The target is an IclR-ED domain-containing protein from Streptomyces.

Target sequence: MSLKRHVRTRVTVVRAGDTTTLVSLEGWYGGVLLAPVDTRIVVAAVGMSRHCLPDTQLWVMARHTARAAEDLDLRGWEPCSLPRAA

Starting binder: MKKEEKIKLAEEVYKFLQEIVENYNVEELKEILETYKKLMFGFDELYDKGLKTKKLMKVQSAFQKFMIKVVKGKKELSIKEYEEALKELKQ

Here is the predicted structure of the unmutated complex.
């Protein structure tokens, strides 16, 4: 009956700061809330400078039942495998 | 001063939360979410200036917890947790 399962979740980078990056998570409150994430984690996962991060998408494992951003327990960051033409 | 910048943002958030509580039955959620986004960007800007402190992160967390309840459609909203975090920031 526990609902703490992680689900593979598409995230979009909304704003990439020097230290903290704000991402939206598809399916977590309709994607309308922003989760703060360490910018170094996102840069390492995508392999691009933080200046190129806005609007990029990644996959992450997230707990969608989280009632606070810190409870999302984001892990397993991966770049999306389907880039589009610039 | 840099302390004044943190307090200025936290007070803007406080005013926003008070407006939501006072006008809870009037919903333009889209407009509320746009303001939420701008304020979250404000925290990021302060963090870029080297102002990412435990007290400021606690203020951001309290703000987020309140906004999650707003998005869930909770009828009873309390800003007490935010007020406590703000008080600590001002110390």

Every structure and outcome here is a computer prediction, and none has been confirmed by experiment.

Any binding benefit from swapping the binder's lysine 74 to glutamate? Lys74 sits in a loop and makes no lasting contact with the target.

Prediction: Yes, a predicted benefit. Glu74 makes no lasting contact in this variant either, so the contacts don't explain the gain. This becomes the template, the best design so far and the base for further swaps.

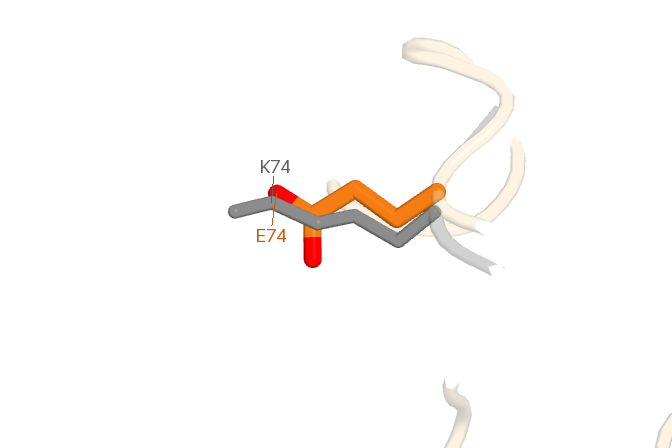
Lysine 74 to glutamate, with the old side chain gray and the new one orange; target residues, blue when shown, are too distant to appear. Throughout, dashed lines are the polar contacts of just the one model drawn; a bond that most other predictions lack is treated as absent in the text.

Tyrosine 47 to arginine plus glutamine 64 to lysine: keep or toss, binding-wise? Tyr47, on helix 2, grazes the target's Thr19 and Thr20. Gln64, on helix 3, hydrogen-bonds to the backbone of target Leu34.

Prediction: Toss; modelled binding worsens sharply. The binder can't be placed reliably on the target. Losing the backbone bond or adding positive charge could be responsible, but the two swaps can't be separated.

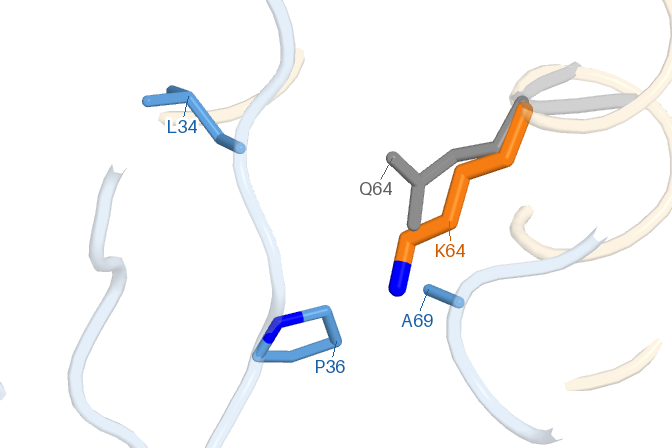
Glutamine 64 to lysine, overlaid on the template's pose, with target Leu34, Pro36 and Ala69.

How does a variant with aspartate 48 to serine and lysine 65 to tyrosine compare with the template? On helix 2, Asp48 forms a salt bridge with target Arg15, rests against Gly17 and the like-charged Asp18, and hydrogen-bonds to Asp18's backbone. On helix 3, Lys65 brushes target Ala68 and Glu70.

Prediction: It probably underperforms the template by a wide margin. Ser48 keeps the backbone bond but loses the salt bridge, while Tyr65 leans on target Ala68. The binder's Glu45 now pairs with Arg15, apparently without making up for the two swaps.

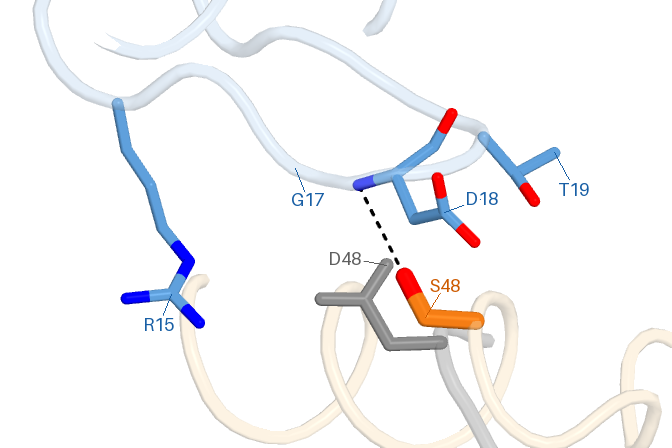
Aspartate 48 to serine, with target Arg15, Gly17, Asp18 and Thr19.

Does binding gain anything from tyrosine 36 to methionine with aspartate 48 to histidine? Tyr36, on helix 2, lies against target Leu33 and hydrogen-bonds to the Leu34 backbone. Asp48 engages target Arg15, Gly17 and Asp18.

Prediction: Nothing; the pair is a major predicted liability. No dependable binding pose emerges. Methionine lacks tyrosine's hydroxyl and histidine lacks aspartate's negative charge, so either swap could remove an anchor.

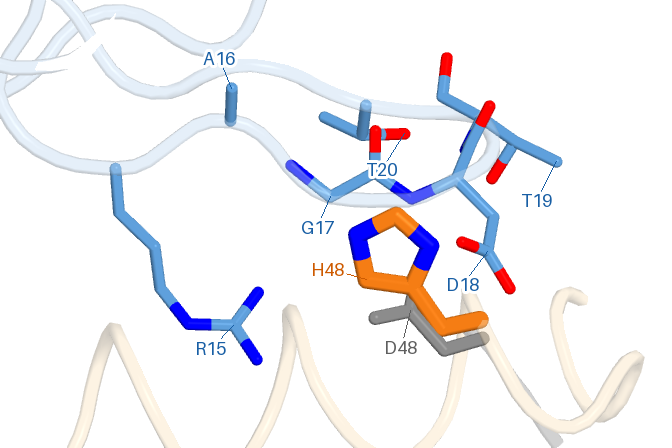
Aspartate 48 to histidine, overlaid on the template's pose, with target residues Arg15 through Thr20.

Keep or toss glutamine 64 to asparagine together with isoleucine 68 to valine? Both sit on helix 3, where Gln64 bonds to the target's Leu34 backbone and Ile68 nestles among target Trp28, Tyr29, Leu33 and Arg67.

Prediction: Keep; computed binding improves, and both swaps join the template. Asn64 preserves the backbone bond, and Val68 still meets Tyr29, Leu33 and Arg67. Each side chain is one carbon smaller with its chemistry intact, which may let the helix settle more comfortably, though neither earns the credit alone.

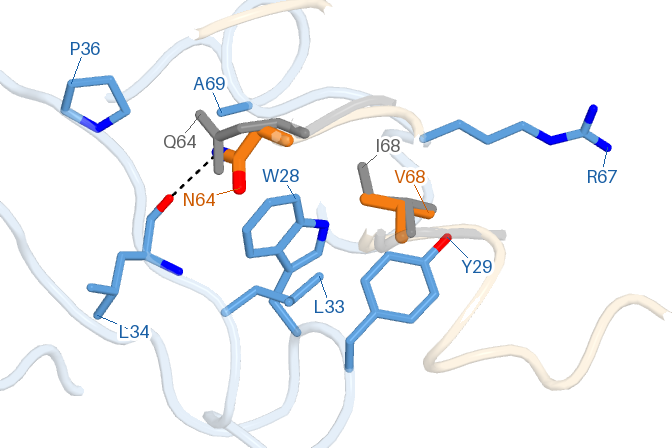
Isoleucine 68 to valine and glutamine 64 to asparagine, with target residues including Trp28, Tyr29, Leu33, Leu34 and Arg67.

How does glutamine 60 to alanine measure up against the template? Gln60, on helix 3, only skims the target's Leu22 and Pro36.

Prediction: It probably falls short. Ala60 has no consistent contact with the target, suggesting that even the longer side chain's light touch is worth something.

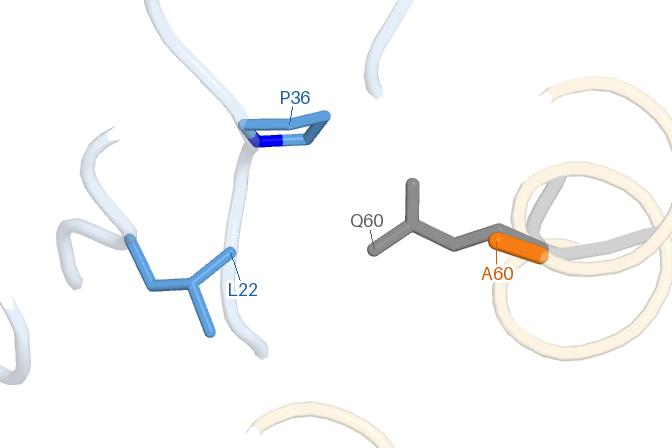
Glutamine 60 to alanine, with target Leu22 and Pro36.

Is there a binding benefit in tyrosine 36 to tryptophan? In the current template, Tyr36 presses against target Leu33 and Leu34 and hydrogen-bonds to the latter's backbone.

Prediction: None. It is expected to be a severe liability, and the binder's placement becomes uncertain. This lone swap shows that an aromatic ring isn't enough here. Tryptophan is bulkier and probably can't put a hydrogen-bond donor where tyrosine holds its hydroxyl.

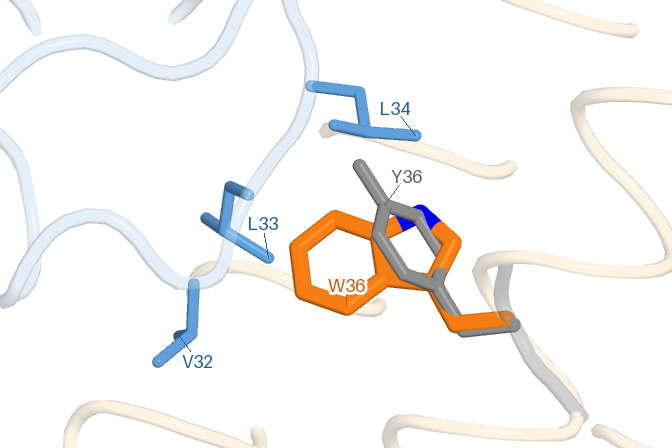
Tyrosine 36 to tryptophan, overlaid on the template's pose, with target Val32, Leu33 and Leu34.

Tyrosine 36 to histidine plus glutamate 45 to asparagine: keep or toss? Tyr36 holds the target's Leu33 and Leu34, while Glu45, also on helix 2, lightly touches target Arg15.

Prediction: Toss; predicted binding is far worse. There is no trustworthy pose to read contacts from. Histidine may be too short to reach the Leu34 backbone, although the lost charge at position 45 could contribute too.

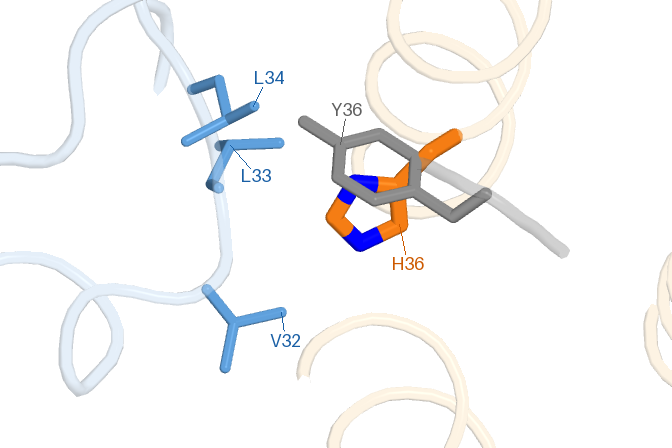
Tyrosine 36 to histidine, with target Val32, Leu33 and Leu34.

Where do asparagine 64 to glutamine and isoleucine 79 to threonine leave the binder relative to the template? Asn64 bonds to the target's Leu34 backbone, and Ile79 lies in a loop with no regular target contact.

Prediction: Probably behind it. The restored Gln64 makes the same bond, and Thr79 stays off the interface, so the contacts offer no clear cause. The result fits a preference for the shorter amide at 64, but a polar residue at 79 might also unsettle the binder itself.

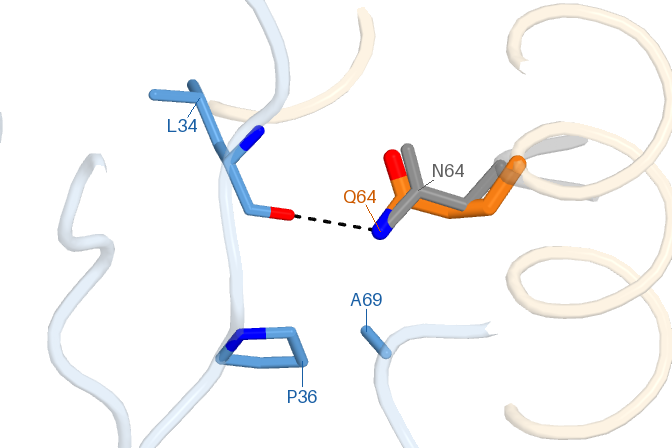
Asparagine 64 to glutamine, with target Leu34, Pro36 and Ala69.

Any binding benefit from aspartate 44 to serine? Asp44, on helix 2, sits against target Arg15, Thr20 and Leu22 and forms a salt bridge with the arginine.

Prediction: No real benefit or harm is expected, and the template keeps Asp44. Ser44 just grazes Arg15 and Leu22. This salt bridge seems dispensable, perhaps because the binder's Asp48 can pair with the same arginine.

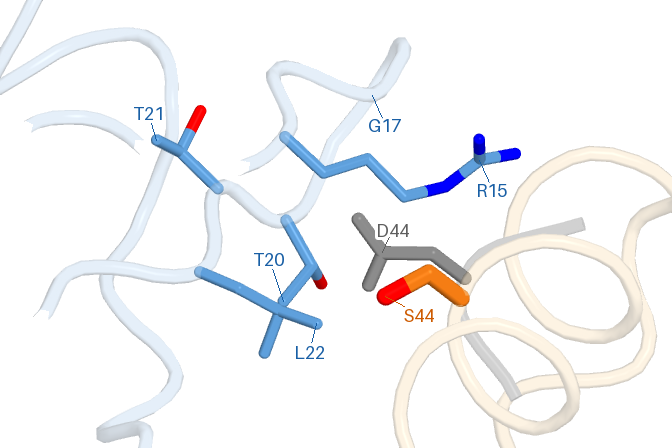
Aspartate 44 to serine, with target residues including Arg15, Thr20 and Leu22.

Are glutamine 60 to asparagine and lysine 72 to phenylalanine a pair to keep or toss? Gln60 skims target Leu22 and Pro36. Lys72, on helix 3, rests on target Tyr29, near the positive charge of target Arg67.

Prediction: Toss; modelled binding drops steeply. Phe72 still meets Tyr29 and removes the charge conflict, while Asn60 loses touch with the target, as alanine did. Shortening residue 60 may account for some of the loss, and a rigid ring may fit poorly at 72, but the contacts don't explain so large a drop.

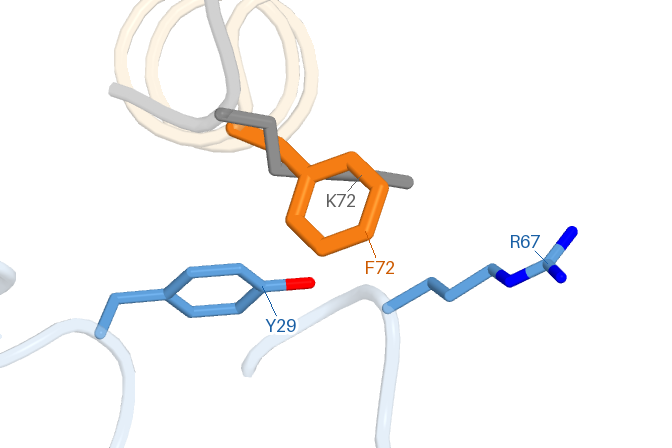
Lysine 72 to phenylalanine, with target Tyr29 and Arg67.

How does the binder fare against the template with tyrosine 36 to serine and tyrosine 47 to histidine? Tyr36 contacts target Leu33 and Leu34, and Tyr47 now lies against target Thr20.

Prediction: It probably does far worse, and no convincing bound arrangement appears. Serine has a hydroxyl but lacks the ring that supplies reach and packing. That fits the other replacements of Tyr36, though His47 may share the blame.

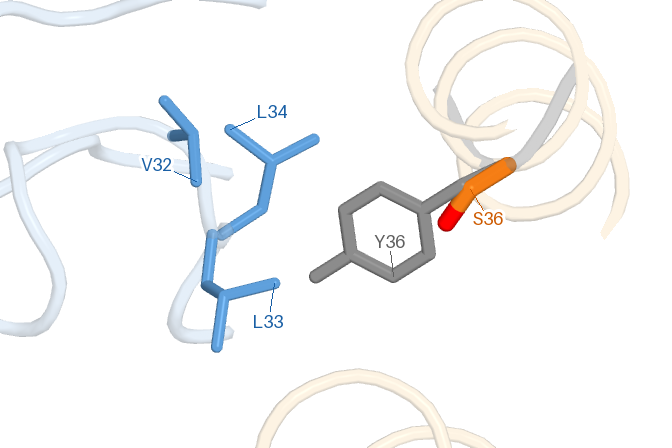
Tyrosine 36 to serine, overlaid on the template's pose, with target Val32, Leu33 and Leu34.

Does valine 68 to lysine bring any binding benefit? Val68 is tucked against the target's Tyr29, Leu33 and Arg67.

Prediction: None; it is a large computed liability. Lys68 keeps those neighbors and even adds a hydrogen bond to the Arg67 backbone. Putting a positive charge in a largely greasy patch beside an arginine likely costs more than that bond returns.

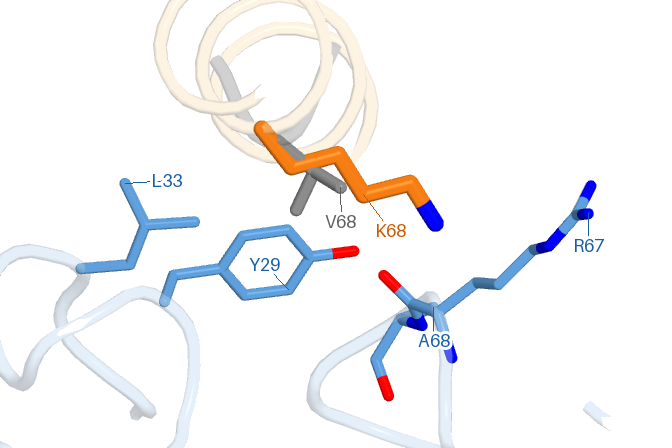
Valine 68 to lysine, with target Tyr29, Leu33, Arg67 and Ala68.

Phenylalanine 41 to tyrosine with glutamine 60 to tryptophan: keep or toss, binding-wise? Phe41, on helix 2, fits against target Val14, Arg15 and Leu22, while Gln60 brushes target Leu22 and Pro36.

Prediction: Toss; binding is expected to be much poorer. The pose is too uncertain to interpret. A buried hydroxyl at 41 or crowding at 60 are both plausible causes.

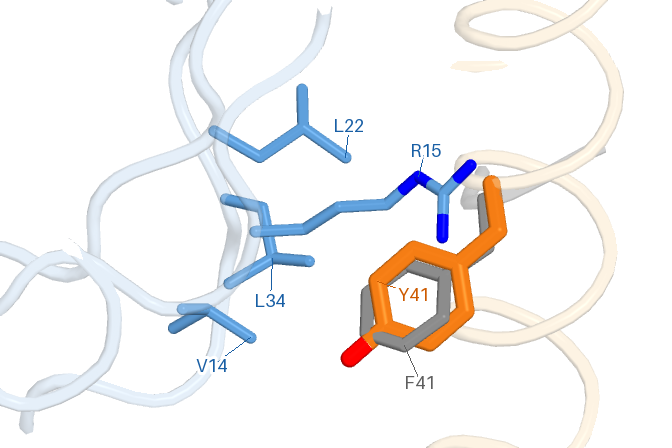
Phenylalanine 41 to tyrosine, with target Val14, Arg15, Leu22 and Leu34.

How do lysine 65 to arginine and lysine 72 to alanine affect the binder compared with the template? Lys65 leans on target Ala68, and Lys72 touches target Tyr29 close to the like-charged Arg67.

Prediction: The variant probably outperforms the template, and it takes over that role. Arg65 keeps the Ala68 contact and adds a salt bridge with target Glu70. Ala72 still touches Tyr29 without bringing a positive charge near Arg67. Better charge matching at either position could explain the gain.

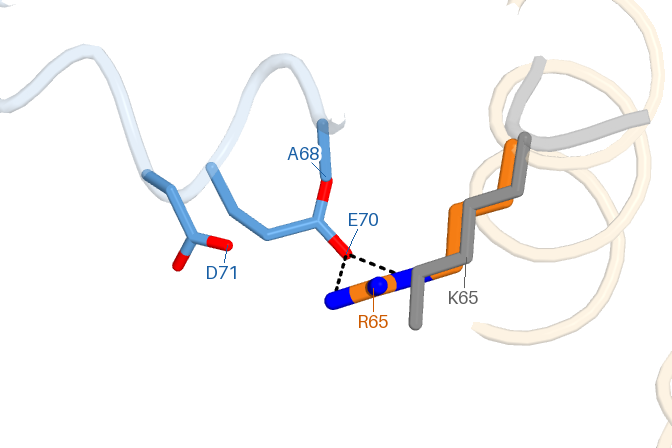
Lysine 65 to arginine, with target Ala68, Glu70 and Asp71.

Any binding benefit from asparagine 25 to lysine and glutamate 28 to aspartate? Both are binder loop residues without persistent target contacts.

Prediction: Neither benefit nor harm to speak of is predicted, so the template stands. The new side chains also stay clear of the target, which is probably why they matter so little.

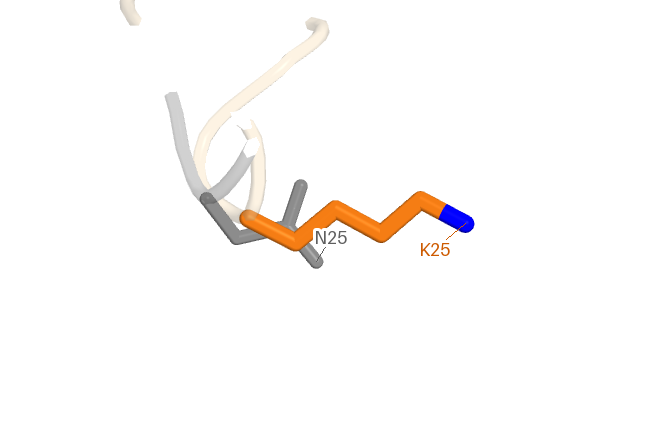
Asparagine 25 to lysine, with no target residue near enough to show.

The best design overall carries Asn64, Arg65, Val68, Ala72 and Glu74. It is predicted to bind far better than the starting binder, with a confidently modelled interface. In this complex Glu74 forms a salt bridge with target Arg67, a contact not evident when that swap first appears.

Final binder: MKKEEKIKLAEEVYKFLQEIVENYNVEELKEILETYKKLMFGFDELYDKGLKTKKLMKVQSAFNRFMVKVVAGEKELSIKEYEEALKELKQ

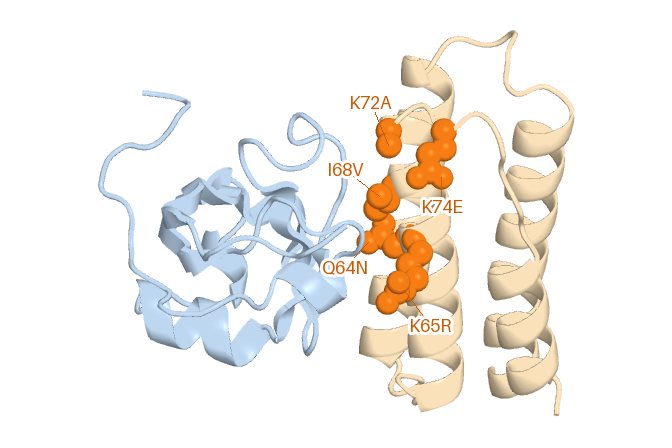
The whole final complex, with the target pale blue, the binder pale orange and the side chains that differ from the start as orange spheres.

So what does this target want from a binder? On helix 2, the predictions favor tyrosine at 36, packing against target Leu33 and Leu34 and bonding to the Leu34 backbone. Every variant that replaces it does far worse, though only tryptophan is tried alone. Nonpolar Met40 and Phe41 cover target Leu22, and an acidic residue at 48 pairs with target Arg15, while position 44 tolerates serine.

On helix 3, they favor glutamine over shorter residues at 60 and a compact hydrophobic side chain at 68, which joins Val71 against target Tyr29 and Leu33. Paired swaps also support a short amide at 64 for the Leu34 backbone, arginine at 65 facing target Glu70, and a small neutral residue at 72. In the following loop, glutamate at 74 complements target Arg67.

The predictions argue against a positive charge at 68 and, less conclusively, against losing the acid at 48, adding a hydroxyl at 41 or placing bulky rings at 60 and 72.